Student: The target is a zinc ABC transporter ATP-binding protein from Sporomusaceae: MNVFELNDISFSYLQGNVVFEKVTMTIPKGRFLAMVGPNGAGKSTLLKLCVGLLKPNSGVVKVFDTPISQYKDWSKVVYIAQQTLRDRNFPVTVEEVVAMGRVAAVGIGGKLKNADHEMIEEAISTVGLQNLRRRMIGELSGGQQQRVAIAKALAAKPEALLLDEATSGVDTETREAIYDLLRNINRMSGTSIIMVSHDVERIVRYADDIASIDGGLSYYGTASAFQCQCDLRKGNITGQVEWGKRSHA

The starting nanobody, numbered sequentially, is: QVQLQESGGGLVQAGGSLRLSCAASGSIYSIQYTDWDRQAPGKQRELVATIFSSGRLYYADSVKGRFTISRDNAKNTVYLQMNSLKPEDTAVYYCNALIAIKPGIEGDYWGQGTQVTVSS

Backbone model:
Amino acid sequence: MNVFELNDISFSYLQGNVVFEKVTMTIPKGRFLAMVGPNGAGKSTLLKLCVGLLKPNSGVVKVFDTPISQYKDWSKVVYIAQQTLRDRNFPVTVEEVVAMGRVAAVGIGGKLKNADHEMIEEAISTVGLQNLRRRMIGELSGGQQQRVAIAKALAAKPEALLLDEATSGVDTETREAIYDLLRNINRMSGTSIIMVSHDVERIVRYADDIASIDGGLSYYGTASAFQCQCDLRKGNITGQVEWGKRSHA
Amino acid sequence: QVQLQESGGGLVQAGGSLRLSCAASGSIYSIQYTDWDRQAPGKQRELVATIFSSGRLYYADSVKGRFTISRDNAKNTVYLQMNSLKPEDTAVYYCNALIAIKPGIEGDYWGQGTQVTVSS
């Protein structure tokens, strides 16, 4: 079973800048996929196409093996947009933001019950913020705000979690802690994770699979195969992974 | 395709009033909150007021008692009533909202901004 499938997807913005031409890919359920590539290459655009925030000019998107136009069970999918919480000094607490994840999941008019409050507490604990639950979002570091966004998503109990540059603007050690957290969530719950990152050097050590976006889909395969190709091409260079070219068709 | 459209800006004398509107259109499942932000020339953008889906309100200290945020759910429109305007209120005012098009699929949406100018 696939969480997402793209069949011959073409997409351009209104000014004629072509982003994708006939991209085909399938994303198996239960994997941690990293989408990597240069800024502006279309990584975020691909995620938005997967969740219906953008409509392709041609081709078909499927969500959990169902054409997106017919897909209805959106409670299984959570998308964390780039720059959602970090650009604002917003007057809300950690627990209030995480609770928003339960409101969306229980549906219209639903009242939060004891079970929902337990899910909120569990989500906060999973991301390591239990001691900060009453803190205002504006008082948190960028990495802590990212953990709040992840906790909000976890509270909805998704089967697929899509993250769009969730580690942008934080230091390397904080980014790796977020990657490790996401890997643990994937391993513990089987939740499918798709993450856009420009930090290919580090995320390849945490992901199962890599999709490299540069003028379309230039590589798609396991992270181990990606690292092996990069290491071979660099042969004599230590300490850096170069962004690879297409390794198979 | 969700869009936010501001209106109601303009030129007004100090002590006067303006009412800004922010209309949301498109496929909307829910709106978690709507903000009014402003940016004066040479200054950083600042949060002015927020209305949450719960009805909870927030105001910046600089506008408390003078500005009122409200909404009309039938029109998907949020208003900012600005009374007792001062030259310091001169700025481009932006509408921003966290809007879900589906459960779990949220995005931040911004309007284009509307100019408010308060002459002394």

Tutor: All the structures and outcomes here are computed predictions, with no lab measurement behind them.

Student: Binder Y29 in CDR1 rests on target I108, while R56 in CDR2 pairs with target E96 and hydrogen-bonds to P91's backbone. How does Y29F with R56S alter recognition?

Tutor: Predicted recognition is unchanged, so the starting design remains the baseline. F29 lies against target A104 and G107, and S56 makes no lasting contact. Either the salt bridge adds little or F29 makes up for it.

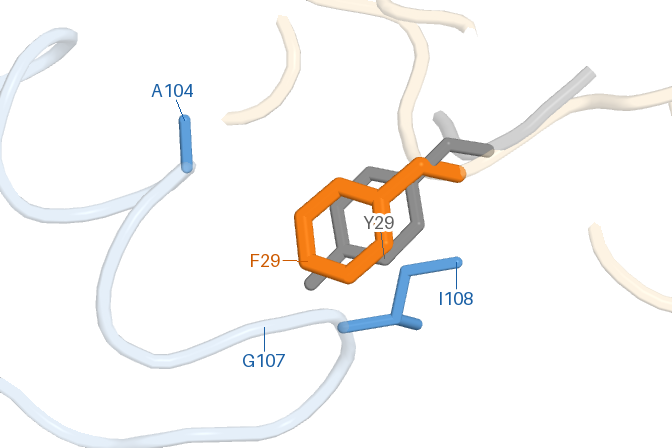
Y29F near target A104, G107 and I108, with the old side chain gray, the new one orange and target residues blue. Each close-up shows one of several predicted models, with close polar atoms joined by dashes; some don't hold up in repeat predictions, and the text doesn't count them.

Student: In CDR3, K102 leans on target W74, and G104 shares a backbone hydrogen bond with target Y79. Which binds more tightly, the K102F and G104L variant or the baseline?

Tutor: The baseline is predicted to. F102 still meets W74, and L104 touches target V51, V77, V78 and Y79, but the backbone bond disappears and the binder shifts. Leucine may crowd the strand, though either change could be responsible.

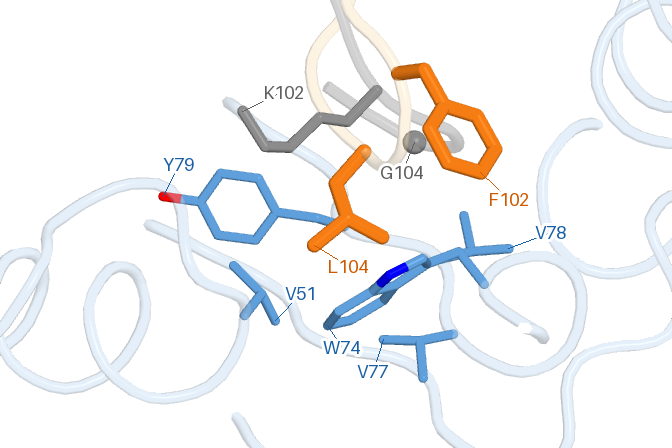
G104L and K102F near target V51, W74 and V77 to Y79, with the old binder laid onto the new pose.

Student: I101 in CDR3 sits against target L53. How does I101W compare with the baseline?

Tutor: It probably matches it. Tryptophan keeps L53 and adds target G52, so there seems to be room for bulk but little reward.

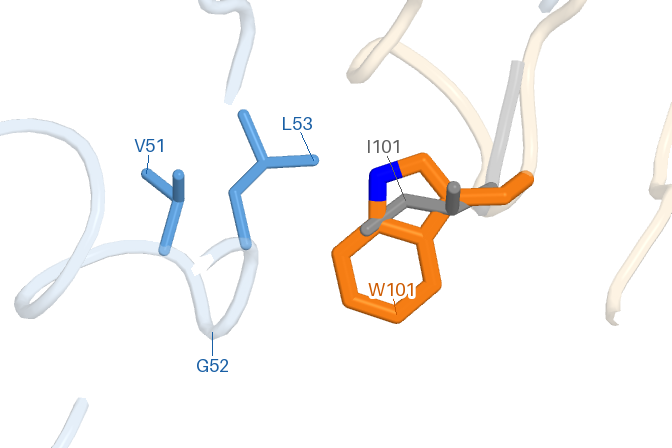
I101W beside target V51, G52 and L53.

Student: Y33 in CDR1 contacts target F90. Does Y33F weaken the interaction?

Tutor: No, the modelled interaction is essentially unaffected. The ring stays on F90 and also reaches target R86, suggesting that the hydroxyl is dispensable.

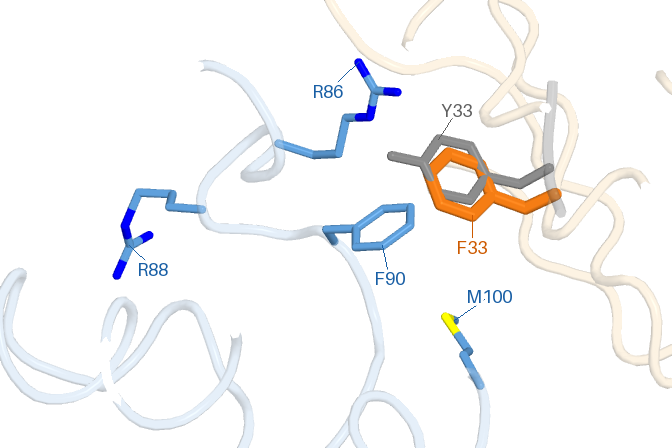
Y33F among target R86, R88, F90 and M100.

Student: What does K102G alone do to affinity, given the lysine's contact with target W74?

Tutor: It reduces predicted affinity. Glycine holds no contact with the target. A long side chain lying against the tryptophan probably helps, and glycine may also loosen the loop.

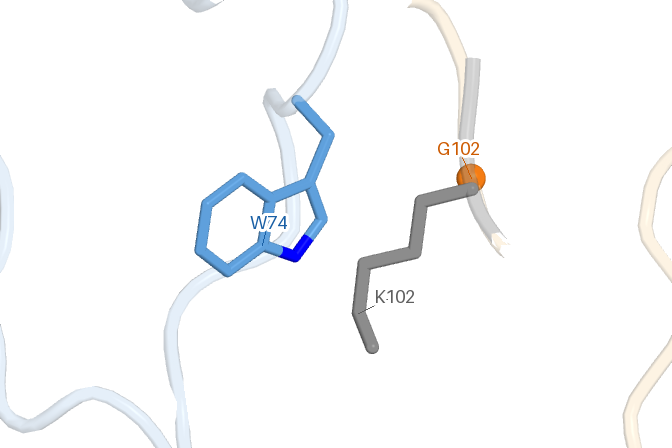
K102G next to target W74.

Student: Back at binder Y33, on target F90, how does Y33P alter recognition?

Tutor: Predicted recognition worsens sharply. Proline touches target M100 instead of F90, and a new salt bridge from binder D108 to target R88 does not rescue it. Since phenylalanine is tolerated, the likely causes are the missing aromatic ring or proline's constraint on the backbone.

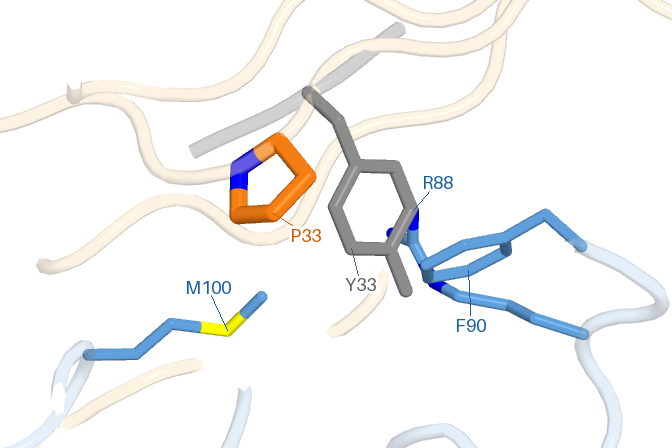
Y33P with target R88, F90 and M100.

Student: Binder G104 has that backbone bond to target Y79. Which binds more tightly, G104A or the baseline?

Tutor: Neither; the predictions look equivalent. Alanine preserves the bond and adds contact with target V78. A methyl group apparently fits without disturbing the backbone pairing.

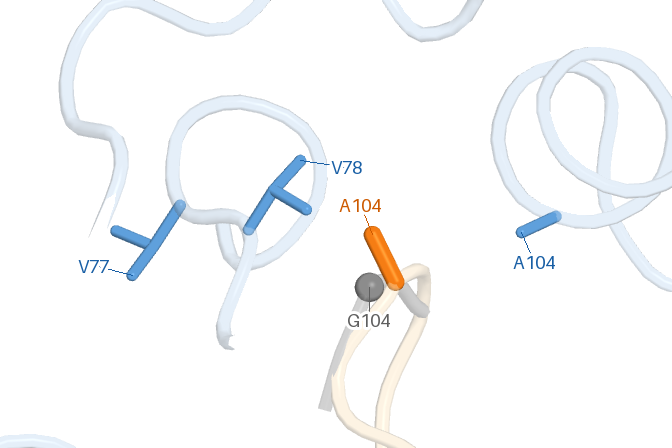
G104A near target V77, V78 and A104.

Student: In CDR3, P103 grazes target W74, S75, V77 and A104, while I105 nestles among target V51, L53, W74 and V77. How does P103Y with I105V fare?

Tutor: It probably equals the baseline. Y103 presses on target W74, S75, A104 and A105, while the shorter V105 keeps only V51 and L53. A gain at one position may offset a loss at the other.

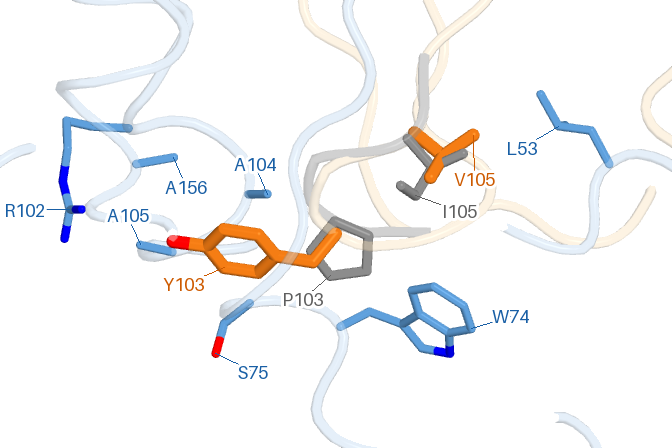
I105V and P103Y near target L53, W74, S75, A104 and A105.

Student: Does I101P weaken the interaction, given the isoleucine's contact with target L53?

Tutor: No, the prediction hardly moves. Proline gives up L53, while binder Y29 gains backbone hydrogen bonds with target A105 and I108. With tryptophan also tolerated, position 101 seems to contribute little.

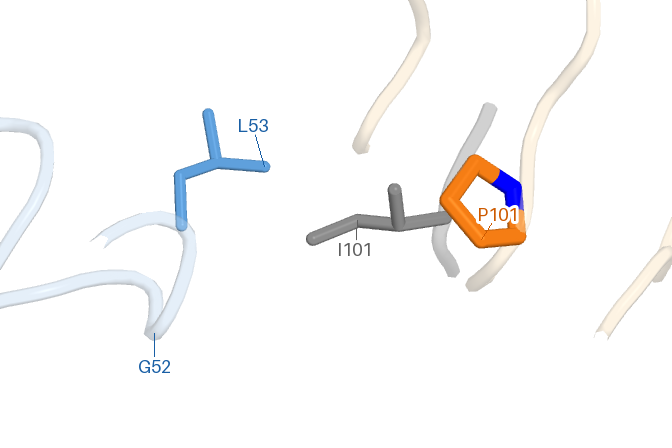
I101P beside target G52 and L53.

Student: Binder G107 in CDR3 has no consistent partner. What does G107Y do to affinity?

Tutor: It raises predicted affinity, and this variant becomes the baseline. Tyrosine reaches target K48, L53 and A81. Its ring plausibly covers nonpolar surface that glycine leaves bare.

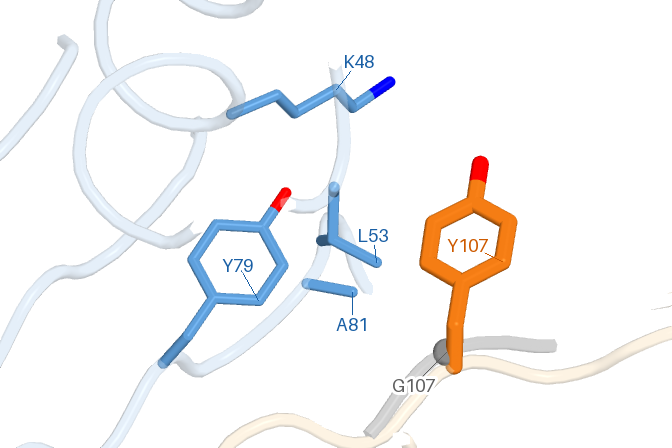
G107Y among target K48, L53, Y79 and A81.

Student: Binder K102 lies on target W74, and D108, also in CDR3, has no stable contact. How does K102R with D108E alter recognition?

Tutor: Predicted recognition improves, so both changes join G107Y in the baseline. R102 keeps W74 and hydrogen-bonds to the backbone of target V51, while E108 only brushes target R86. Arginine's ability to lie against a ring while donating hydrogen bonds is a plausible explanation, but neither change is tested alone.

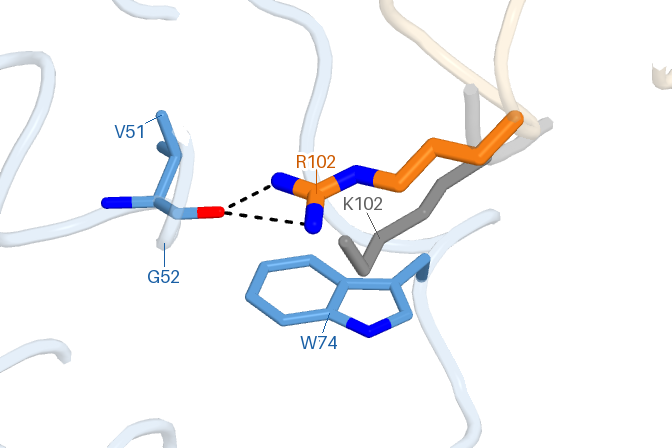
K102R with target V51, G52 and W74.

Student: In CDR2, F52 now touches target V92 and M100, and Y58 covers target P91. Which binds more tightly, the F52L and Y58L variant or the baseline?

Tutor: They come out alike in the prediction. L52 retains V92 but loses M100, and L58 stays on P91. Nonpolar contact seems sufficient here, even without rings.

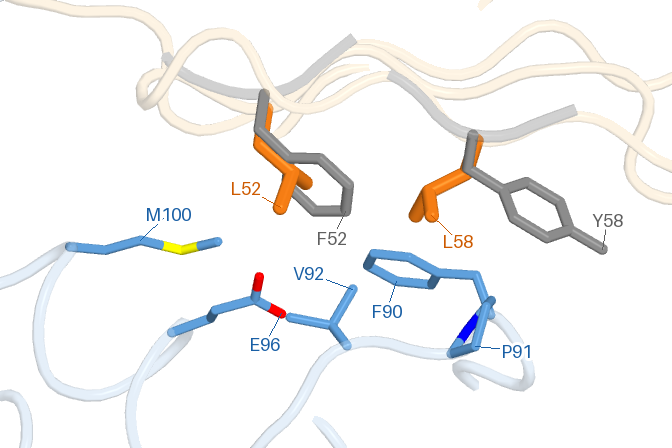
F52L and Y58L near target F90, P91, V92, E96 and M100.

Student: S30 in CDR1 makes no regular contact. How does S30I compare with the baseline?

Tutor: It probably outperforms it, and is carried forward. Isoleucine settles against target V103, A104 and G107. That largely nonpolar patch at the end of a helix likely suits a branched hydrocarbon better than a small polar serine.

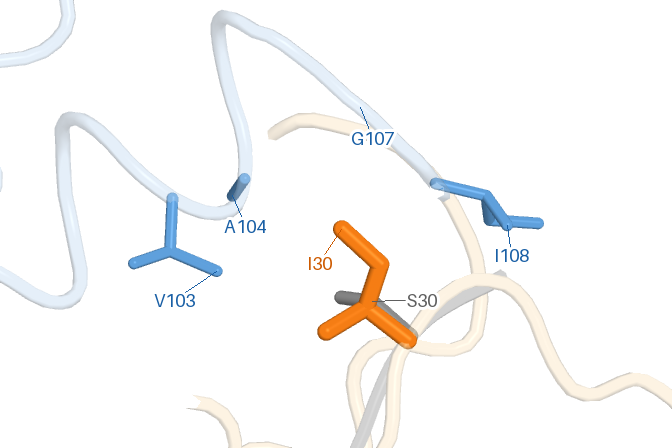
S30I beside target V103, A104, G107 and I108.

Student: Binder E108 has no dependable contact in this baseline. Does E108Q weaken the interaction?

Tutor: No, the computed interaction is about the same, so the glutamate stays. Glutamine only skims target R86. The negative charge appears unnecessary despite the nearby arginines.

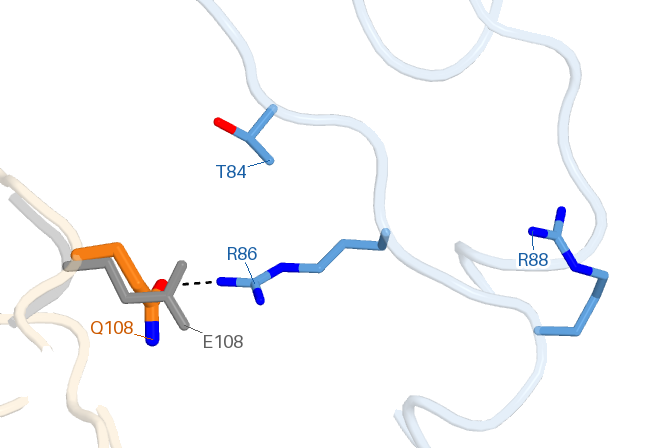
E108Q near target T84, R86 and R88.

Student: D35 in CDR1 now just grazes target F90, and binder G104 still bonds to Y79's backbone. What does D35E with G104S do to affinity?

Tutor: It lowers predicted affinity. E35 still grazes F90, and S104 keeps the bond and touches target V78, as alanine does. Binder I30 loses target A104. Serine's hydroxyl may suit the valine poorly, but these contacts do not clearly explain the drop or single out either change.

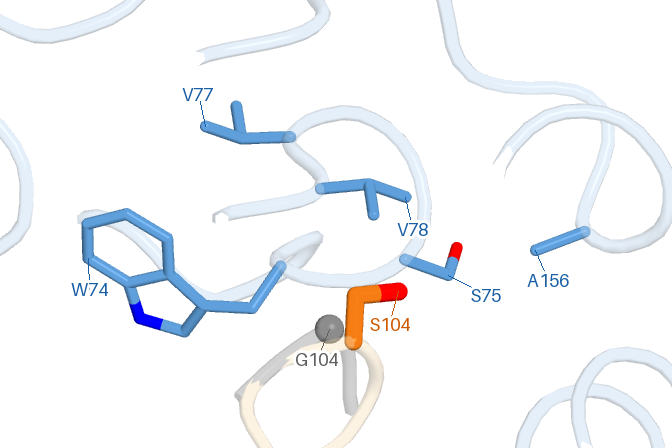
G104S near target W74, S75, V77, V78 and A156.

Student: N96 in CDR3 hydrogen-bonds to target R88 in the starting design, but has no firm partner now. How does N96G alter recognition?

Tutor: Predicted recognition stays level. Glycine makes no contact either, so there is presumably little to lose.

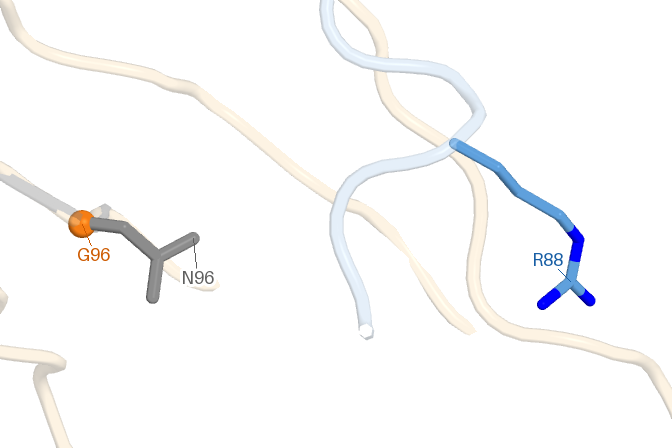
N96G near target R88.

Student: Binder Y58 rests on target P91. Which binds more tightly, Y58H or the baseline?

Tutor: Neither, by prediction. Histidine also sits on P91. Together with the leucine variant, this suggests that several side chains can cover the proline.

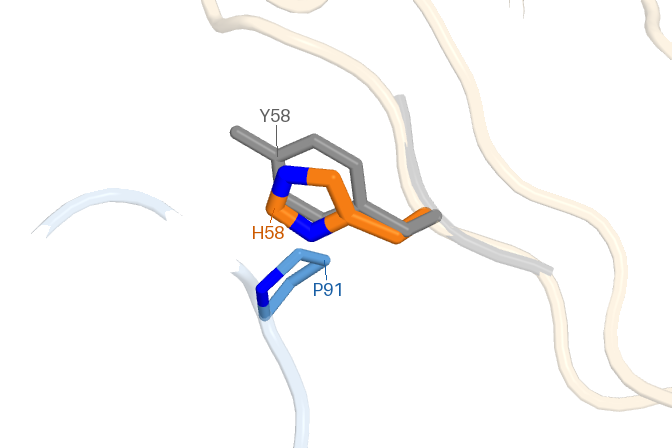
Y58H against target P91.

Student: Which design is best overall?

Tutor: The one carrying S30I, K102R, G107Y and D108E. It is predicted to bind far better than the start, with a confidently modelled interface.

Its sequence is: QVQLQESGGGLVQAGGSLRLSCAASGSIYIIQYTDWDRQAPGKQRELVATIFSSGRLYYADSVKGRFTISRDNAKNTVYLQMNSLKPEDTAVYYCNALIAIRPGIEYEYWGQGTQVTVSS

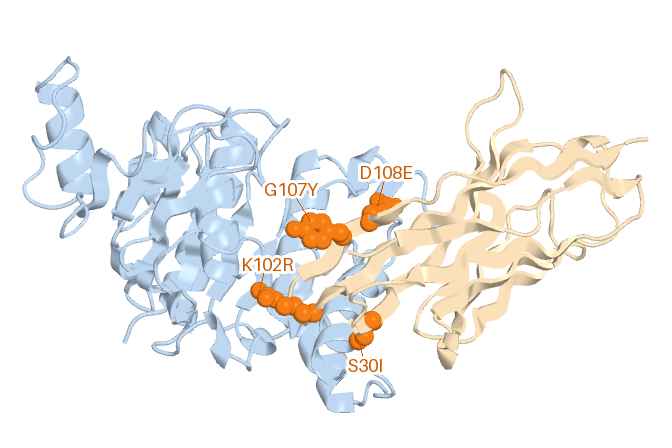
The final complex, with the target pale blue, the binder pale orange and side chains that differ from the start as orange spheres.

Student: What does this target want from a binder?

Tutor: The predictions favor nonpolar coverage around a backbone pairing. The clearest gains come from giving idle binder positions something to touch: a branched hydrophobic residue at 30 for target V103, A104 and G107, and a tyrosine at 107, which in the final model rests on target A81.

In CDR3, they favor a long, positively charged side chain at 102 against target W74, with arginine also reaching V51's backbone. Glycine or alanine at 104 preserves the bond to target Y79. Binder I105 supplies hydrophobic contact with target V51, L53 and Y79, and E106 pairs with target K152, though that salt bridge is never tested.

Around target F90, P91 and V92, they favor an aromatic ring at binder 33, while 52 and 58 accept leucine. Binder positions 96, 101 and 108 tolerate the single changes tried.

They disfavor proline at 33 most strongly, and also glycine at 102. Leucine and serine at 104 deserve caution, although each appears only alongside another change. Extra contacts alone, as with I101W, need not improve predicted binding.